A site made of a β-strand and a neighbouring helix poses two chemical problems at once: the strand's backbone groups need hydrogen-bond partners, and the nonpolar side chains beside them need shielding from water. Here that site lay on the bacterial nitrogen regulatory protein P-II, and the binder was a 126-residue nanobody.

Target sequence: MQMLVIVLNRIEKLNDLLLELSNNNIVTGTIIDSSGMAKTLVDFYPNSLLFGSLRTILGENRPFNKTIFIVLPDEKVPLAMECVRKVSSEINGENVGVMFTIPVNHFESLNIQGS

Starting nanobody: EVQLVESGGGLVQPGGSLRLSCAASGRTSRLHAMAWFRQAPGQEREFVAGIILSDGRTLYADSVRGRFTNSRDNSKNTLYLQMNSLRAEDTAVYYCAANLFKVIGGGEDPHIYIYWGQGTLVTVSS

A model of the two together, with the target as the first chain:
């Protein structure tokens, strides 16, 4: 078991990514709102010349990125990463995001009320 | 494959009420959440109301809180939006949307929804 972590900076492509994963029967995962260190620096130091170029890249409305966690069998990880590569290749410009995997030593589904 | 079909749109006077329905068909057992969005001419899609299908927890946009009520039937195949005290600014095409993935925060973001209906028009006019 591994967890694939996808940090997507271009949130306009999130729908396409989720659809691509779903079409390949990868339908489990958790999406959270997140922000990167560059956004934090620009928010805390709005008048800094050092961070002025970061403000231009992030735009006037400083959008959050999305982080997606997908726990998968080892044999499915290459397929999931290919889904991400396919959607990423369709994005014009820079700062698309990152992905990485980490090992999951133990995994259990819990019966909990609400979520 | 999930298909969503909205119905119940129409013309209504200010202060009136209308009930929208969204019928879901196909592989609906894997859905995590459903939501209503709306789009007025020249505007972006705006979140209206959402529901987590596992526990029935609901979210509402501030502009509709207290006036609109999200609900579902016991089969979990149909989502309803009861709209009361309608105003001219509620005029829009209303879309039903659904997703498969668990979302912690940001449930109002249209980008997390992968299935969309074709929309039903609601016009609030005297």

All structures and outcomes below were computed rather than measured, and real binding may differ. Numbering runs sequentially along each chain, not by an antibody scheme.

The starting design engaged mainly through its CDR3 loop, which paired with the backbone of target Gly29 and Ile31 and reached the helix around Asn15 and Leu18. Each mutant was made from, and compared with, the best design so far, called the incumbent.

K102G removed the side chain of a binder lysine that lay against target Thr30 and formed backbone hydrogen bonds with Gly29 and Ile31. Predicted binding was much weaker, and the mutant could not be placed reliably. Glycine can make the same bonds, but its flexibility probably made the pairing harder to hold.

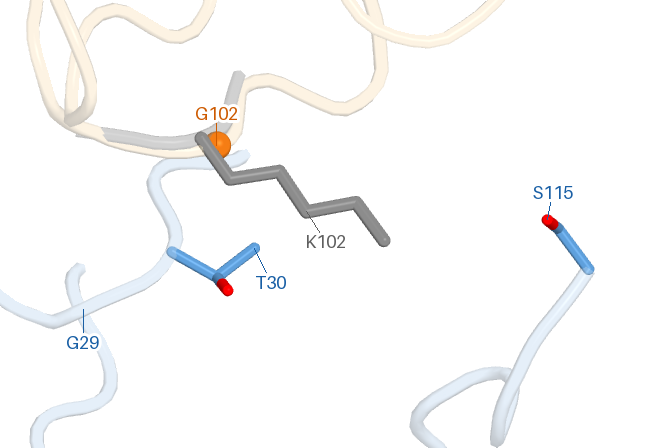
K102G is shown with the old side chain in gray, the new residue in orange, and target Gly29, Thr30 and Ser115 in blue. Dashes in these pictures mark polar contacts in a single prediction; the text follows the consensus of the predictions, so the two can differ.

G105A added a methyl group to a binder glycine that only grazed target Asp33. The mutation was expected to reduce affinity. No dependable pose emerged; the loop may need a backbone turn here that is easiest for glycine.

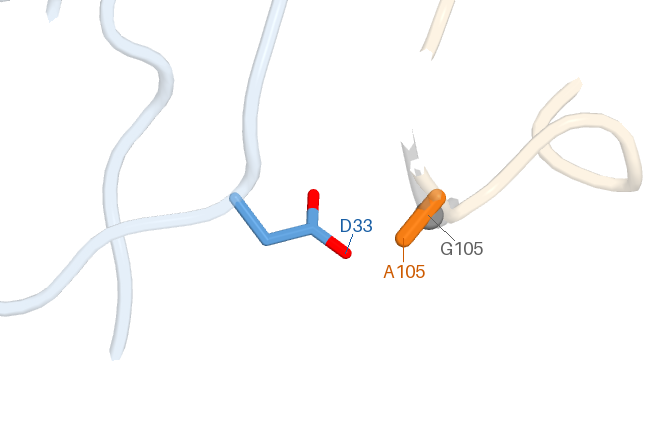
G105A is shown beside target Asp33.

F101I replaced the binder's aromatic ring nestled among target Leu18, Val27, Thr28, Gly29 and Ile31. Predicted binding weakened sharply, leaving no convincing bound arrangement. The smaller, branched isoleucine presumably could not span helix and strand as the ring had.

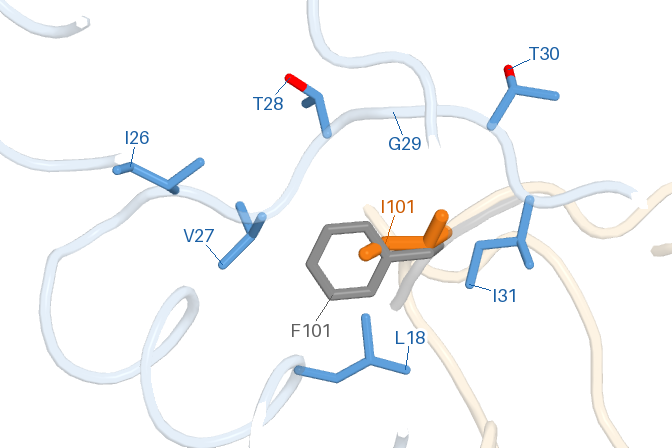
F101I is shown with target Leu18 and the stretch from Ile26 to Ile31.

V103L lengthened a binder side chain that rested on target Ile31. The result was weaker predicted binding, with an uncertain pose. Valine's β-branching favors an extended backbone, which may have suited this segment better than leucine's extra bulk.

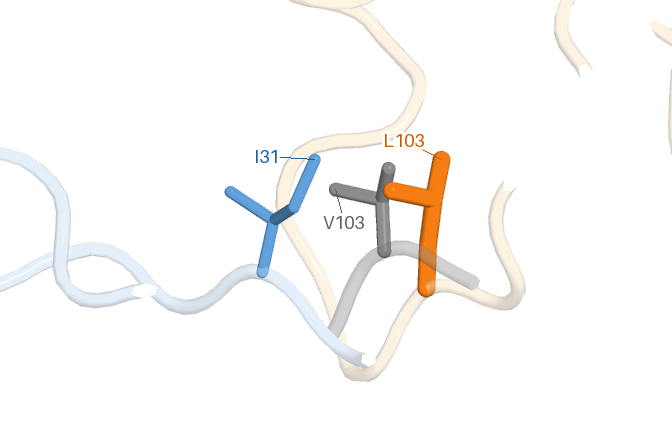
V103L is shown next to target Ile31.

S54Y put a large ring in CDR2, where the serine had no persistent contact with the target. Predicted binding was essentially unchanged, and the starting design remained the incumbent. The tyrosine found no lasting partner either, although binder Gly106 gained a backbone hydrogen bond to target Asp33.

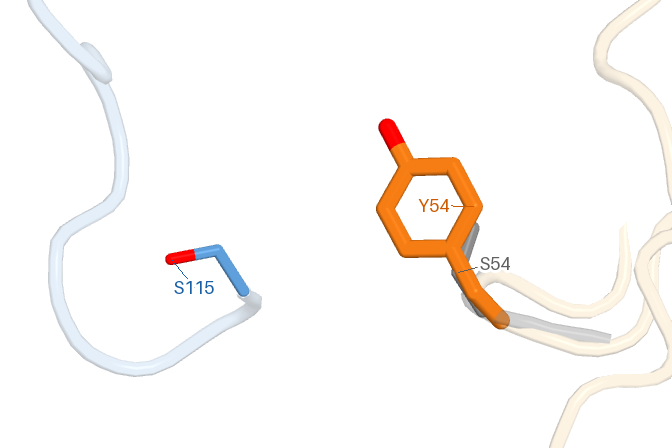
S54Y is shown with target Ser115.

I114M exchanged a binder isoleucine touching target Leu18 for a longer, unbranched side chain. Predicted binding was stronger, and this mutant became the incumbent. Methionine reached both Leu18 and Leu19, and binder Tyr115 also settled against Leu19, while binder Tyr113 lost its backbone hydrogen bond to target Asn15. Broader nonpolar coverage of the helix probably outweighed that loss.

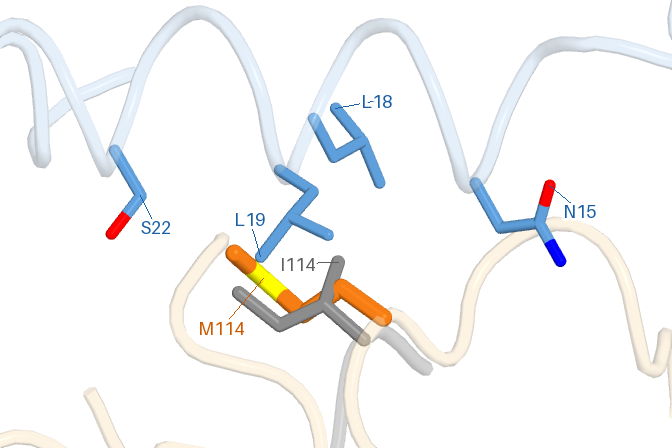
I114M is shown with target Asn15, Leu18, Leu19 and Ser22.

K102N substituted a neutral amide for the binder lysine beside target Thr30, whose backbone paired with Gly29 and Ile31. Expected affinity stayed about level, so the lysine was kept. Asparagine preserved those contacts and added a hydrogen bond to Thr30, perhaps worth little more than the bonds to water it replaced.

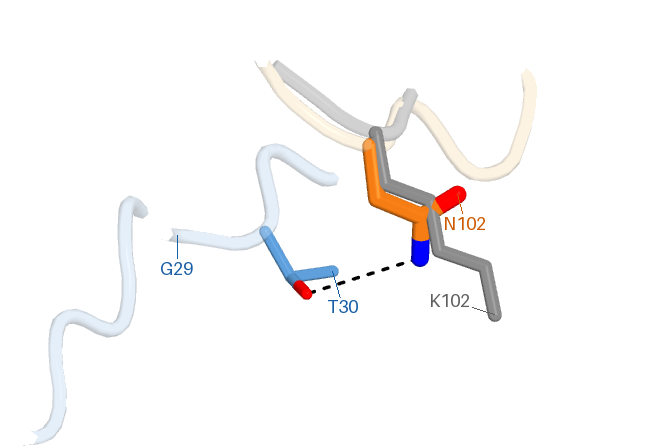
K102N is shown beside target Gly29 and Thr30.

N99I made a polar binder residue with no regular target contact nonpolar. This mutation was expected to enhance affinity and joined I114M in the incumbent. Isoleucine brushed target Leu18 and Ile31; elsewhere, binder Asp109 gained packing against target Lys66, and binder His111 lost contact with target Leu14. The new side chain may have extended the nonpolar patch or steadied the loop, but such light contacts leave the cause unclear.

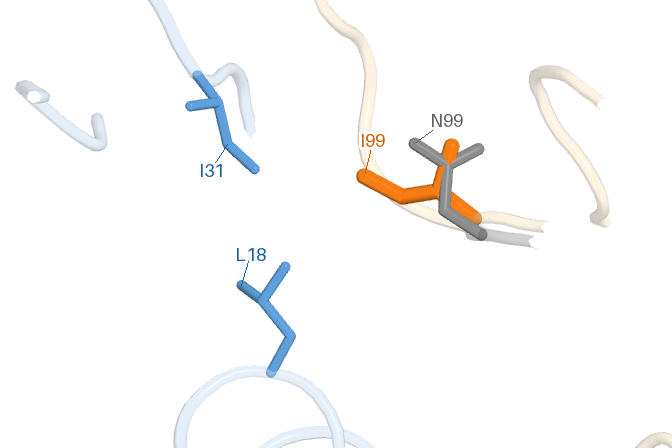
N99I is shown with target Leu18 and Ile31.

L100I moved the branch point of a binder side chain lying against target Val27. Predicted binding strengthened, and the mutation was carried forward alongside N99I and I114M. Isoleucine still met Val27, while binder Phe101 lost a contact with target Leu21. These contacts do not explain the gain, though β-branching may have helped set the backbone.

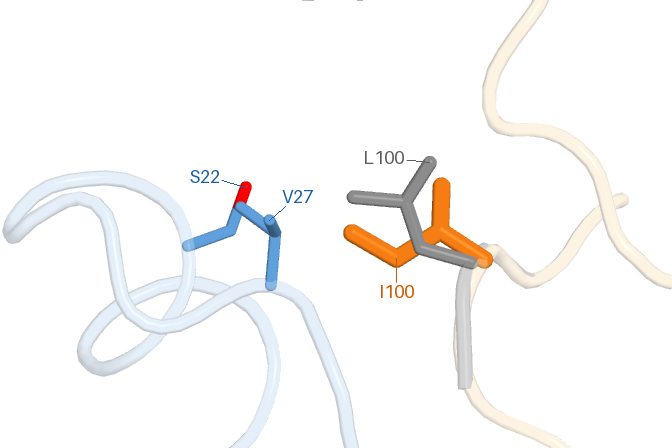
L100I is shown with target Ser22 and Val27.

K102E reversed the charge of the binder lysine that touched target Thr30 and paired with Gly29 and Ile31. There was no appreciable change in predicted binding, and the incumbent stood. Glutamate retained the contacts and hydrogen-bonded to Thr30. With positive, neutral and negative residues faring alike and glycine poorly, backbone shape seemed to matter more than charge.

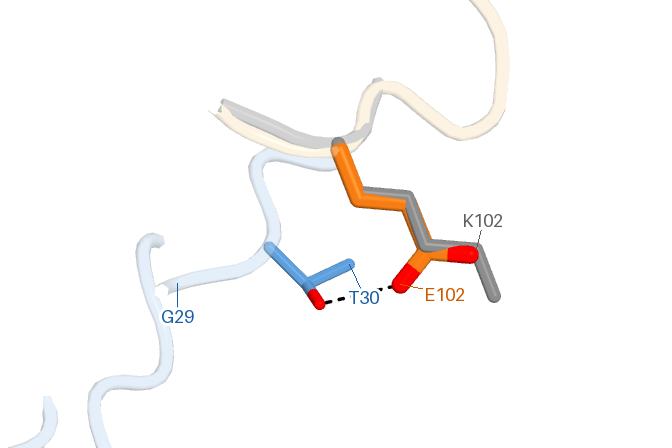
K102E is shown beside target Gly29 and Thr30.

I100P introduced proline where the binder's isoleucine leaned on target Val27. A large loss of affinity was predicted, and no reliable complex was found. Proline's ring restricts the backbone and removes its amide hydrogen, which could have distorted the approach to binder Phe101.

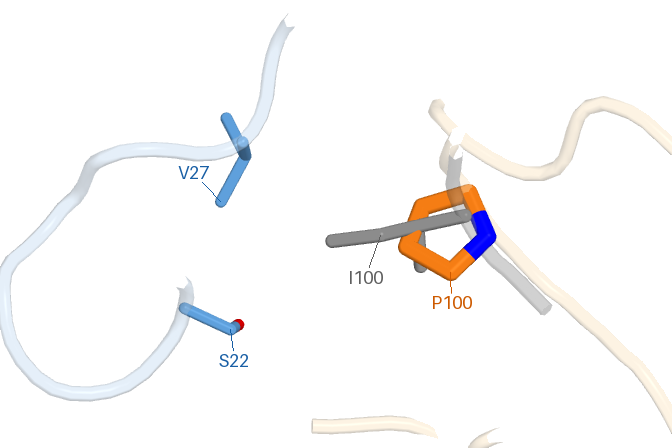
I100P is shown with target Ser22 and Val27.

Y113G stripped the ring from a binder tyrosine that by then only skimmed target Asn15. Predicted binding was far weaker, and the nanobody's placement became uncertain. So faint a contact cannot account for this; the tyrosine may have supported CDR3 from within, or glycine may have loosened the loop.

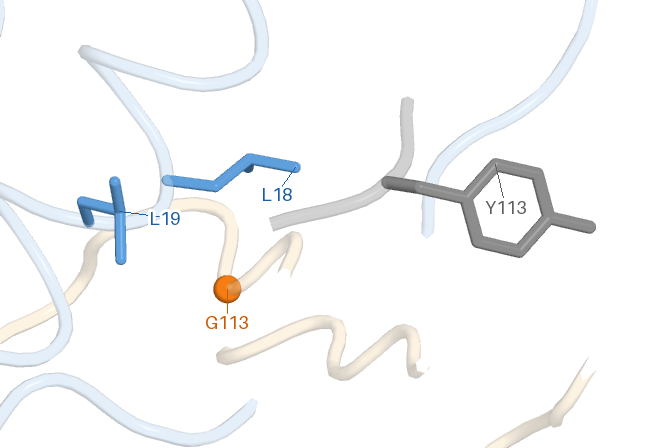
Y113G is shown laid onto the earlier design's pose, with target Leu18 and Leu19.

I104G deleted the side chain of a binder residue that sat against target Thr30 and Ile32 and paired with the backbone of Ile31. The mutant had weaker predicted binding. The backbone hydrogen bonding survived but the packing vanished, suggesting that covering the strand's side chains added something to the pairing.

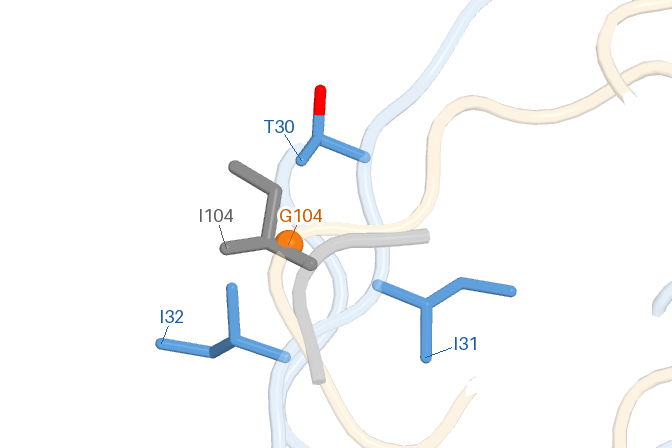
I104G is shown along target Thr30, Ile31 and Ile32.

M114N placed a short polar side chain where the binder's methionine covered target Leu18 and Leu19. It was expected to reduce affinity greatly and gave no trustworthy pose. An amide is costly to take out of water, and leucine side chains offer it no hydrogen bonds, which likely explains the loss.

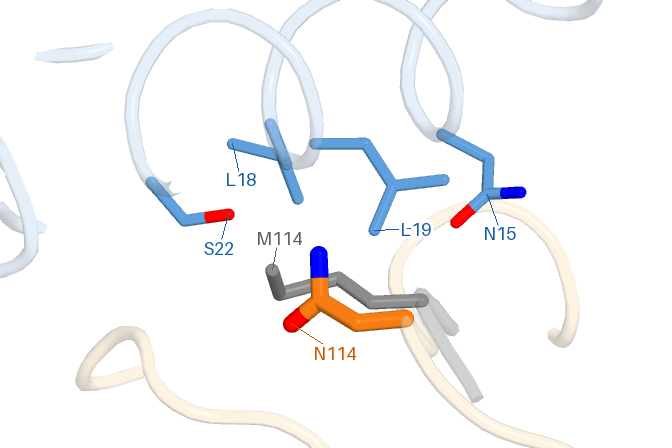
M114N is shown with target Asn15, Leu18, Leu19 and Ser22.

M114I restored the binder's original residue in place of the methionine spanning target Leu18 and Leu19. Predicted binding was much weaker than the incumbent's. Isoleucine reached only Leu18, and binder Tyr115 let go of Leu19, although binder His111 regained target Leu14. This again pointed to the value of covering Leu19. The loss exceeded the earlier gain, possibly because binder positions 99 and 100 had since changed.

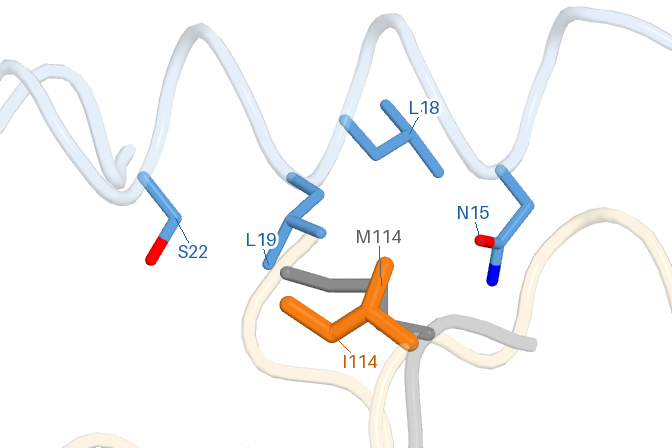
M114I is shown with target Asn15, Leu18, Leu19 and Ser22.

G106N gave a side chain to a binder glycine whose backbone, in the incumbent, hydrogen-bonded to target Asp33. Expected affinity fell. The bond persisted, so the contacts offer no explanation; the loop may simply have accommodated glycine more easily.

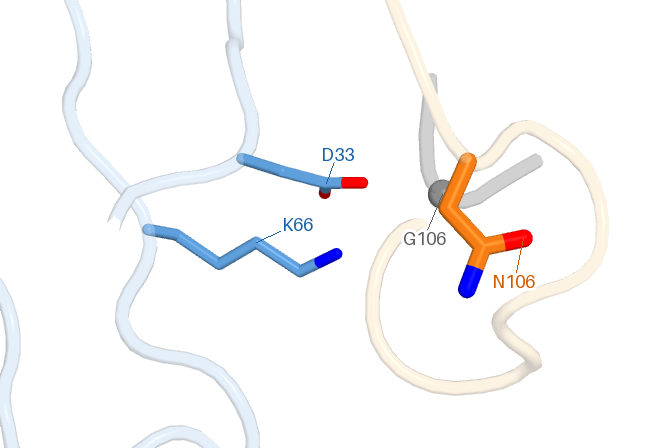
G106N is shown with target Asp33 and Lys66.

I100V trimmed one carbon from the binder isoleucine resting against target Val27. The mutation weakened predicted binding. Valine scarcely reached Val27, implying that β-branching alone was insufficient and that isoleucine combined a suitable shape with enough length.

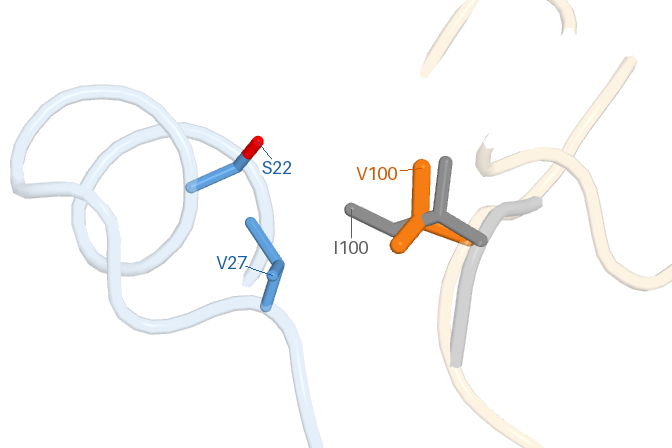
I100V is shown with target Ser22 and Val27.

The best design overall carried N99I, L100I and I114M. Its predicted binding was much stronger than that of the starting nanobody, although the modelled interface was only moderately certain.

Final nanobody: EVQLVESGGGLVQPGGSLRLSCAASGRTSRLHAMAWFRQAPGQEREFVAGIILSDGRTLYADSVRGRFTNSRDNSKNTLYLQMNSLRAEDTAVYYCAAIIFKVIGGGEDPHIYMYWGQGTLVTVSS

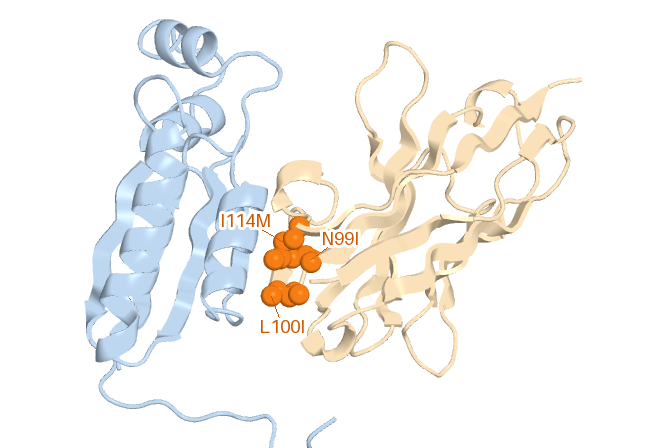
The final complex is shown with the target in pale blue, the binder in pale orange, and side chains that differ from the start as orange spheres.

Against this target, the predictions favored a CDR3 that paired with the strand while covering the adjacent nonpolar surface. Binder positions 102 and 104 supplied the backbone hydrogen bonds to target Gly29 and Ile31. Lysine, asparagine or glutamate served at 102, while 104 benefited from isoleucine's packing against target Thr30 and Ile32. The preferred nonpolar residues were phenylalanine at 101 between helix and strand, isoleucine at 100 against target Val27, isoleucine at 99, and a long, flexible methionine at 114 over target Leu18 and Leu19. Around them, binder Arg30 touched target Val27, binder Asp109 formed a salt bridge with target Lys66, binder His111 paired with the backbone of target Asn15, and binder Tyr115 lay on target Leu19.

The predictions disfavored glycine at binder positions 102, 104 and 113, proline or the shorter valine at 100, isoleucine in place of the ring at 101, leucine for valine at 103, and a shorter or polar residue at 114. They also favored keeping Gly105 and Gly106, and gave no clear reward for an extra hydrogen bond to target Thr30.